Designing a minibinder against a Lysobacter methyltransferase domain

A methionine at the very start of the target's chain marks this binding site. Around it lie a helical surface of histidines, leucines and a phenylalanine, the edge of a β-sheet, and loops bearing charged side chains. The target is a methyltransferase type 11 domain-containing protein from Lysobacter, and the binder is a 69-residue minibinder built from β-strands.

Target sequence: MIEHVPDLVGFLHHCDTLLREGRVLSLAVPDQRYCFDRLRALTGLSQLIDAHLQGRRNHSPGQVADYFLNVVKLDGRIAWDAALAAGRSLSSVEFVHTVQDANTGMDAVRKHDAYLDIHAWCFTPSWFRLLLDDLNRLGLVALRERSFSATQGHEFYIALSRDGAGPDRDRLALMREAETEIAACAL

Starting binder: MKYVAKRKGNKVKVYPEDSDPKDKDYVEFILKKDEDTGLYYLSNAKYYYKNGKKISSIDVSSSRVDLDI

Co-folded model of the target and the binder:
Amino acid sequence: MIEHVPDLVGFLHHCDTLLREGRVLSLAVPDQRYCFDRLRALTGLSQLIDAHLQGRRNHSPGQVADYFLNVVKLDGRIAWDAALAAGRSLSSVEFVHTVQDANTGMDAVRKHDAYLDIHAWCFTPSWFRLLLDDLNRLGLVALRERSFSATQGHEFYIALSRDGAGPDRDRLALMREAETEIAACAL
Amino acid sequence: MKYVAKRKGNKVKVYPEDSDPKDKDYVEFILKKDEDTGLYYLSNAKYYYKNGKKISSIDVSSSRVDLDI
């Protein structure tokens, strides 16, 4: 869900408005390593902040082009797991779409403000934990990590609340873990 | 910014405190009940904005968002 919203910070504000005191928001988040986002760049903190502060209500032409150009399949699947990825290489994946699909999608946004239901955002577990903690440190999000569950299949899980303690890692540790997450994945 | 949430059945409208929801400048969340837990989750978010009559809707049912409300 959150990977599709144009303004993730705004979405978290809307969810926070619904939460009563001591209540939690639970997210299942795609792990970029085990889905069609495998070859896409990690989402930058600046992208999330700018989408929110600029009041973005749609995906940009660039996000649409990046999505269509770069999403891949493994054995005909758009989602998999660590077991299927094991022993594989870049030669094992195929692109899902064409350059023409990327151009058509980008033009639909530029010319008609069309909504295309893409993955706007790409995360690994430690990278997402870092982004969320930084958004909280910057005062952009009131919710904090209450609990975290490592990836099972192609999704990891995080519970958020206003009274959450945050991650049990400092920023530099989360950055190192995120680098290890990407580097350890053969595919 | 401060938001107001107004629930009507299984729908919740969320909008800025100083705005008028009649101007179609809000988000509408669709709640569904989990029959196993009795708790609610978001199944859809529909975004509405004033820039003419264009309505955008995002289907959020692909990855569940659980709210303890």

All structures and binding outcomes here come from computation, with nothing measured in a lab. Each variant is compared with the parent, meaning the best design so far, which is initially the starting binder.

Could Y3R/D66E weaken the interaction with the target? Yes, it is predicted to. The binder's Tyr3 lies against the target's helical His13, His14 and Thr17, whereas arginine only grazes the last two. In the binder's last strand, Glu66 loses the backbone pairing that Asp66 makes with the target's Ser26. Either loss could be responsible.

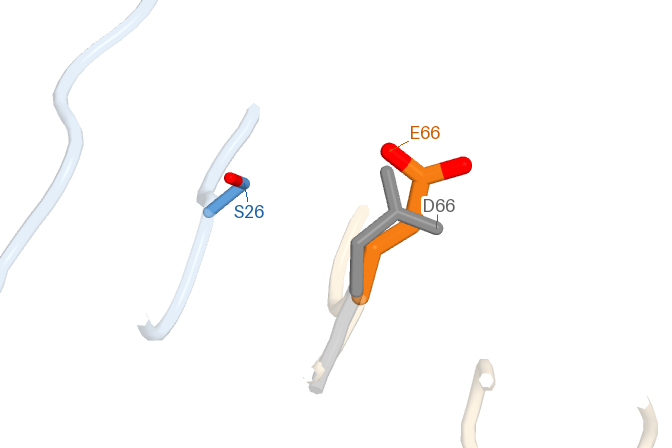
D66E near the target's Ser26, with the old side chain in gray, the new one in orange and target residues in blue. Throughout, dashed lines are the polar contacts of just the one model drawn; some don't hold up in repeat predictions, and the text doesn't count them.

Does S63Y/I69V sacrifice binding strength? Yes, heavily, according to the prediction, which finds no reliable placement for the binder. In the parent, Ser63 hydrogen-bonds to the backbone of the target's Met1, and the terminal Ile69 rests on the target's Leu18. Tyrosine may be too bulky for serine's place, but without a trustworthy structure that is a guess.

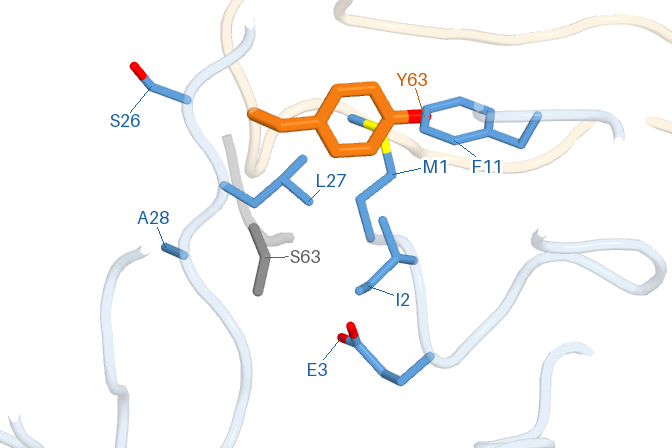
S63Y, laid onto the parent's pose, near the target's Met1, Phe11 and Leu27.

How does T37S/K54P/V60I stack up against the parent? Behind it in predicted binding. Proline gives up the salt bridge and hydrogen bond between the binder's Lys54 and the target's Asp113, and the binder shifts. Ile60 touches the target's Met1 as valine does, and binder position 37 has no lasting contact either way. Proline is the natural suspect, since it both removes a charge and fits poorly in a strand.

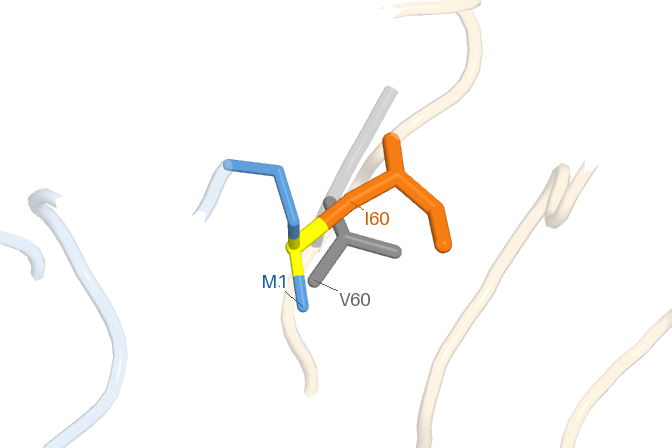
V60I beside the target's Met1.

Suppose L42F/D68A were introduced. What would happen to binding? It would probably weaken sharply. The binder's Leu42 sits on the target's Met1 and Phe11, but phenylalanine meets Leu18 instead. Ala68 loses aspartate's salt bridge to the target's Arg23 and moves toward Leu18 and Arg20. In the shifted complex, the binder's Val65 also leaves its hydrophobic partners.

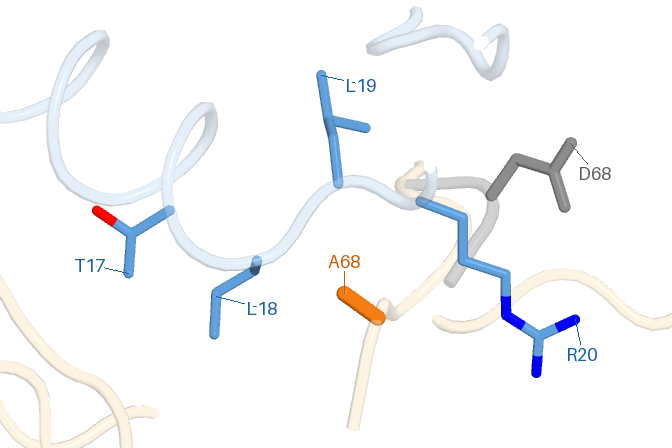
D68A near the target's Leu18 and Arg20, with the old binder laid onto the new pose.

Is the binder improved by Y49I/V65S? It appears not: predicted binding is far worse, and no convincing complex emerges. The parent's Tyr49 leans on the target's Arg57, while its Val65 nestles among the target's Met1, Phe11 and Leu27. A small polar serine plausibly suits that oily patch badly.

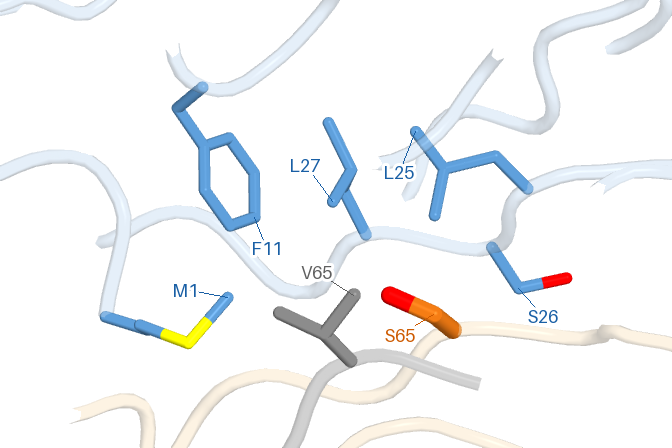
V65S among the target's Met1, Phe11 and Leu27.

Would Y49I/D66M disrupt binding? Yes, modelled binding declines. Yet the binder's Ile49 still touches the target's Arg57, and Met66 keeps the backbone pairing with the target's Ser26, so the contacts do not explain the drop. Y49I can evidently coexist with a defined complex, which casts more suspicion on V65S in the previous variant.

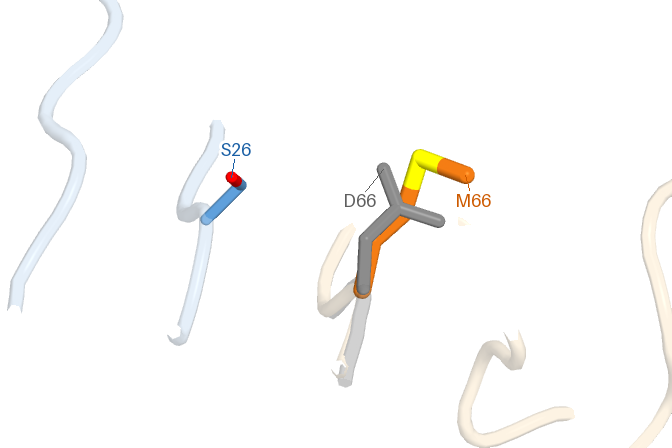
D66M next to the target's Ser26.

Could D66L/D68Y weaken the interaction? Yes, it likely does. The binder's Leu66 still pairs with the target's Ser26. Tyr68 lies against the target's Arg23 and Val24, but lacks aspartate's salt bridge to the first and backbone hydrogen bond to the second. Stripping both negative charges from the binder's tail may be a poor trade so close to an arginine.

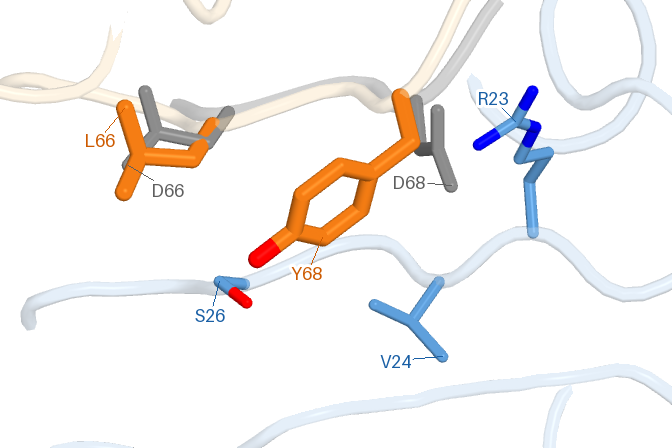
D68Y and D66L with the target's Arg23, Val24 and Ser26.

Does S56Y/S62G sacrifice binding strength? No, predicted strength improves. In the binder's fifth strand, Ser56 has no consistent partner, while tyrosine reaches the target's Pro6 and Tyr115, whose rings make good packing surfaces for an aromatic side chain. The loop residue Ser62 only brushes the target, as does glycine, though its flexibility may help the loop settle. Their shares of the gain cannot be separated, and both pass into the new parent.

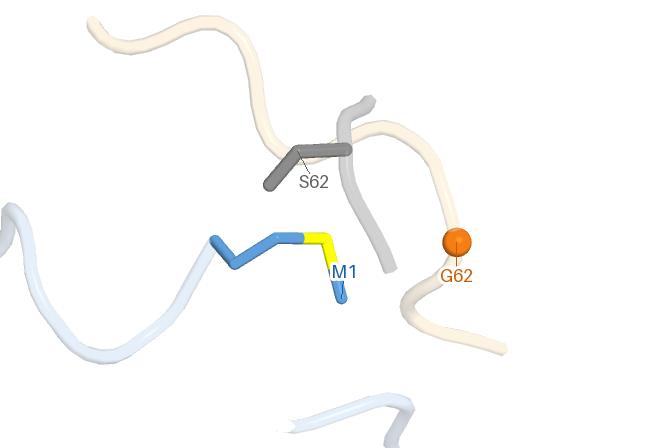
S62G near the target's Met1, with the old binder laid onto the new pose.

How does Y41R/I58V/S63T compare with this parent? It comes out ahead in predicted binding. The binder's Ser63 only skims the target's Met1, whereas threonine settles on Phe11 and Leu27, perhaps helped by its extra methyl group and its preference for strands. Val58 keeps isoleucine's contacts with the target's His4 and Val5 and adds Tyr115. Binder position 41 makes no regular contact before or after. Elsewhere, the binder's Lys54 regains a salt bridge to the target's Asp113, and Tyr56 hydrogen-bonds to that same aspartate.

All three substitutions are carried forward. In this new parent, the last strand sits two residues out of its starting register: the binder's Arg64 now pairs with the target's Ser26, and Asp66 with Val24.

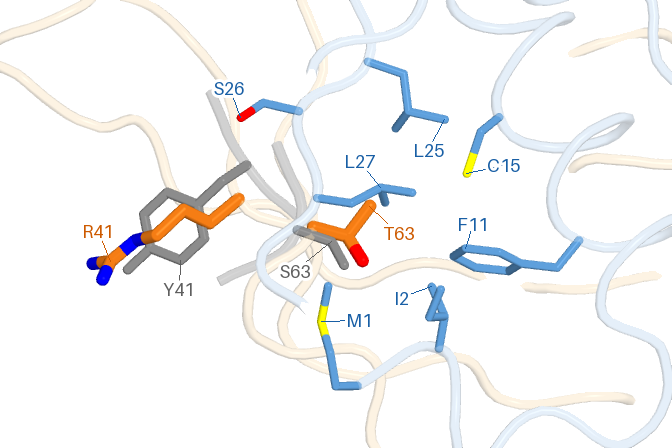
S63T and Y41R, with the target's Phe11, Leu25 and Leu27 among the residues drawn.

What would happen if D25M/D59S/T63S were introduced? Binding would probably fall steeply. Met25 touches the target's Arg57 but cannot replace aspartate's salt bridge. Ser59 loses the backbone hydrogen bonds that Asp59 makes to the target's Met1 and Asp117. Ser63 leaves the target's Phe11 and Leu27 for Met1, Glu3 and Pro30 as the binder shifts. With so much changing, no single substitution can be blamed.

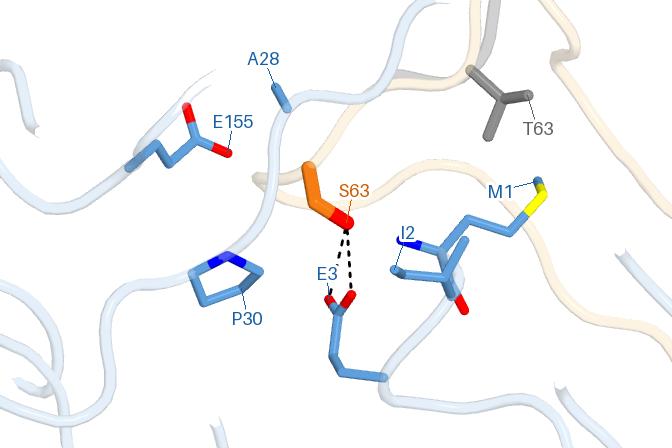
T63S near the target's Met1, Glu3 and Pro30, with the old binder laid onto the new pose.

Is the binder improved by Y3H/F29Y/V60N? Apparently not, as computed binding worsens. The binder's His3 keeps the target's His14 and Thr17 but misses His13. In the third strand, Tyr29 gains a hydrogen bond to the target's His14 while losing phenylalanine's contact with Leu18. Asn60 abandons the target's Phe11, which valine covers, and the binder moves. The new hydrogen bond seemingly fails to repay the lost packing.

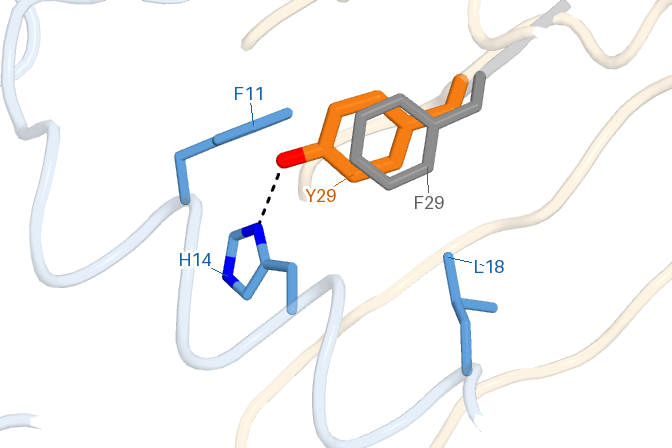
F29Y among the target's Phe11, His14 and Leu18.

Would Y49H/V60I/R64N disrupt binding? Yes, severely, in the model. Locally, little looks amiss: the binder's His49 hydrogen-bonds to the target's Arg57 where tyrosine packs against it, Ile60 stays on the target's Phe11, and Asn64 keeps the pairing with Ser26. However, the binder's Lys54 loses the target's Asp113 and Tyr56 loses Asn58, so the damage may be indirect.

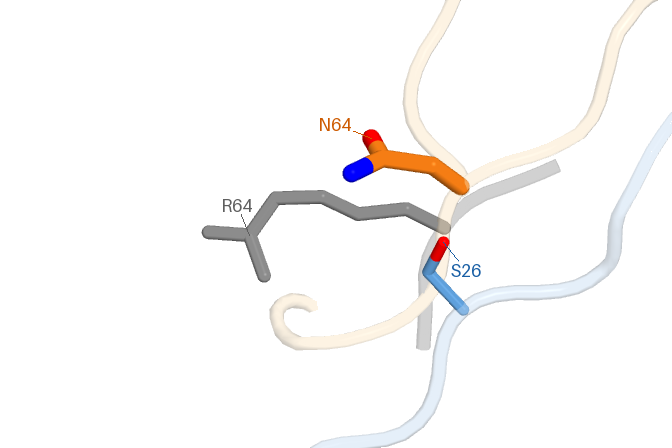
R64N beside the target's Ser26.

Could K54H/Y56D/V58Y weaken the interaction? Yes, the predicted loss is large. These three side chains share one face of the binder's fifth strand. In the parent they engage the target's His112, Asp113 and Tyr115, along with His4, Val5, Arg57 and Asn58, and none of the replacements holds a stable contact. Asp56 may be repelled by the target's Asp113, and Tyr58 may be too large for valine's niche.

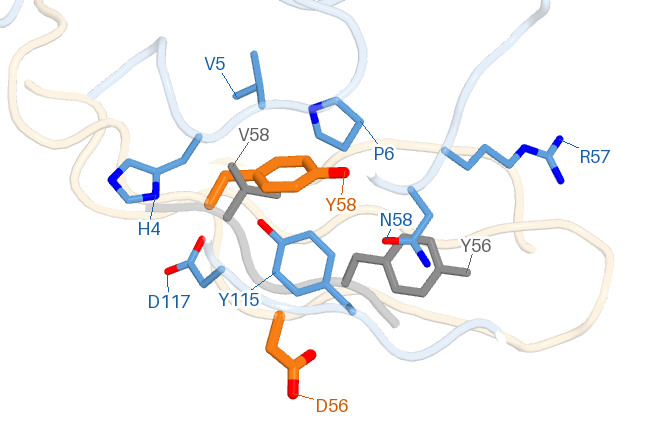
V58Y and Y56D near the target's His4, Val5, Arg57, Asn58 and Tyr115.

Does V14A/K54P/D66W sacrifice binding strength? Yes, predicted binding drops drastically, leaving no dependable structure. The parent's Val14 lies on the target's His14 and Thr17, Lys54 pairs with the target's Asp113, and Asp66 forms a salt bridge with the target's Arg23. The variant trims the first contact's side chain and removes both charges, so several causes are plausible.

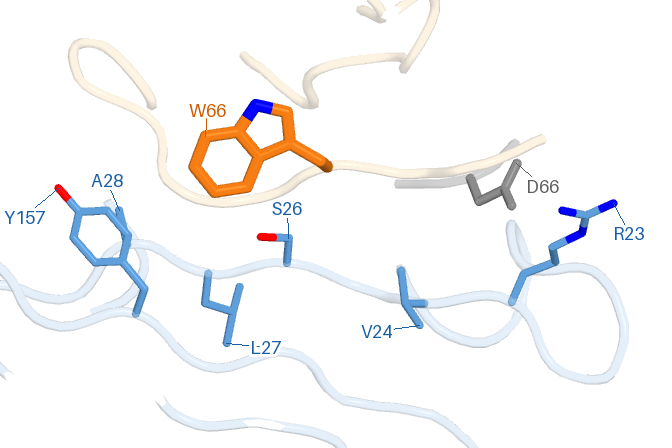
D66W, laid onto the parent's pose, near the target's Arg23, Val24 and Ser26.

Where does V58I/G62S/R64K stand against the parent? Far behind in predicted binding. The binder's Ile58 touches the same target residues as valine, Ser62 adds hydrogen bonds to the target's Met1 and Ala28, and Lys64 keeps the pairing with Ser26. But the binder's Asp59 loses its backbone bonds to the target's Met1 and Asp117. Slightly larger side chains at 58 and 62 may nudge this stretch out of place.

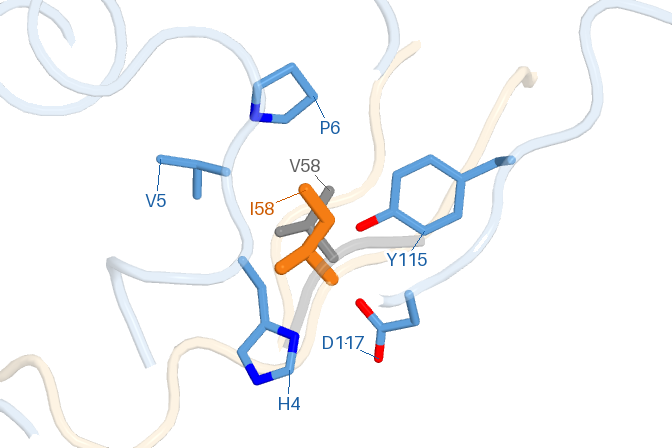
V58I among the target's His4, Val5, Pro6, Tyr115 and Asp117.

Suppose the binder took on T37S/K54L/Y56S. Its binding would probably weaken. Leu54 has none of lysine's hold on the target's His112 and Asp113. Ser56 retains only the target's Tyr115 among tyrosine's partners, and the binder's Val58 slips off that ring. Position 37 remains out of contact, so the loss likely comes from the fifth strand.

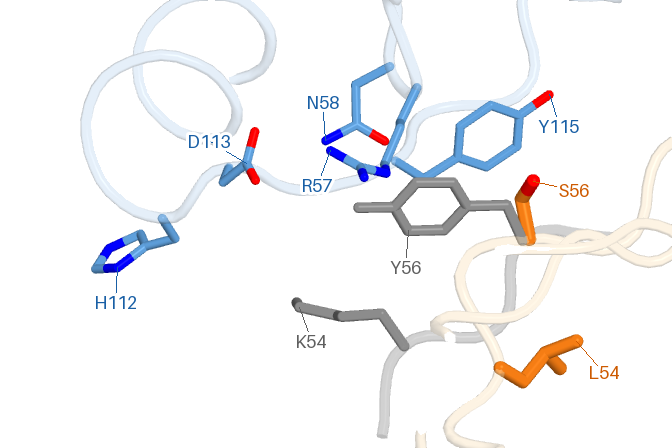
Y56S and K54L with the target's Arg57, Asn58, His112, Asp113 and Tyr115.

Is the binder improved by T37S/R64K? It appears not: predicted binding is about the same, and the parent stays. The binder's loop position 37 has no regular partner, and position 64 meets the target's Ser26 through its backbone, which lysine supplies as well as arginine. This suggests that both were bystanders in the earlier variants containing them.

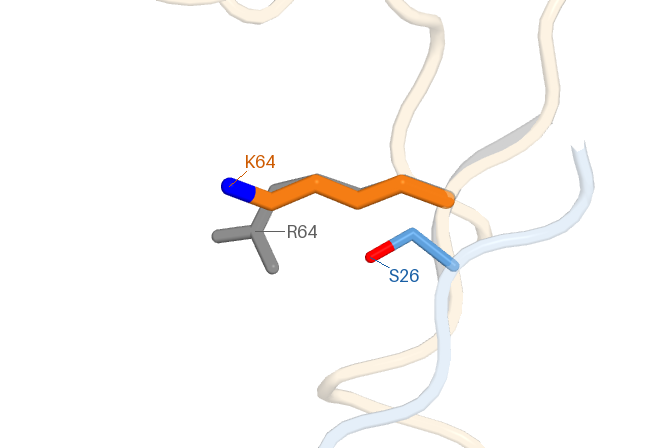
R64K next to the target's Ser26.

Would D25L/R64K disrupt binding? Yes, it is expected to suffer greatly. The binder's Lys64 again keeps its backbone pairing, but Leu25 hardly reaches the target's Arg57, with which aspartate forms a salt bridge. The binder's Tyr56 also loses Arg57, and Lys54 loses the target's Asp113. Since R64K looks harmless alongside T37S, D25L is the likely cause, and that salt bridge may steady this whole side of the interface.

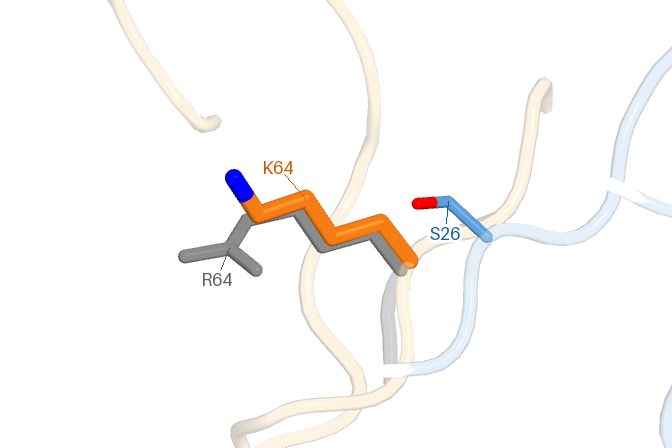
R64K in this variant, beside the target's Ser26.

The best design overall carries Y41R/S56Y/I58V/S62G/S63T. It is predicted to bind far better than the starting binder, with a confidently modelled interface.

Final binder: MKYVAKRKGNKVKVYPEDSDPKDKDYVEFILKKDEDTGLYRLSNAKYYYKNGKKIYSVDVSGTRVDLDI

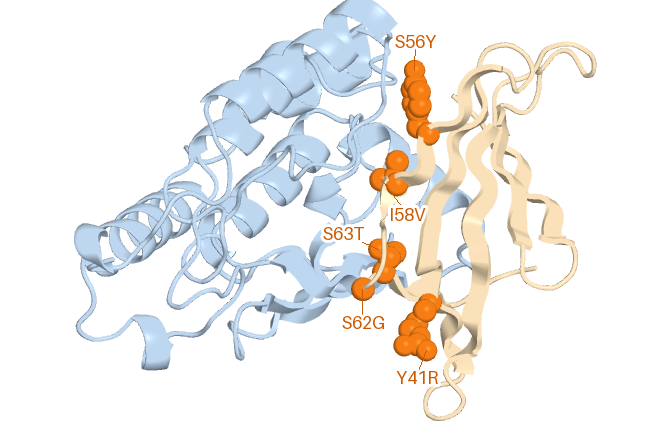
The whole final complex, with the target in pale blue, the binder in pale orange and side chains that differ from the start as orange spheres.

What does this target want? The predictions favor hydrophobic cover for its helical surface: the binder's Tyr3, Val14 and Phe29 around the target's His14, and Phe29, Val60 and Thr63 on the target's Phe11. They also favor a strand, binder residues 62 to 66, paired along the target's sheet edge from Ala28 to Val24, with glycine at its entrance and Val65 against the target's Leu18 and Leu19. Position 64 accepts either arginine or lysine.

Around the target's loops, the predictions favor tyrosine at binder position 56 on the target's Tyr115, a compact valine at 58, and Tyr49 against the target's Arg57. Opposite charges should meet, with the binder's Asp25 on the target's Arg57, Lys54 on Asp113, Asp66 on Arg23 and Asp68 on Arg20. The case for Asp25 is the clearest, while most other preferences rest on substitutions made together.

The changes to avoid, by these predictions, are neutralizing those charges, putting proline at binder position 54, enlarging the side chains at 58 or 62, going much bulkier than threonine at 63, and placing polar residues at 60 or 65.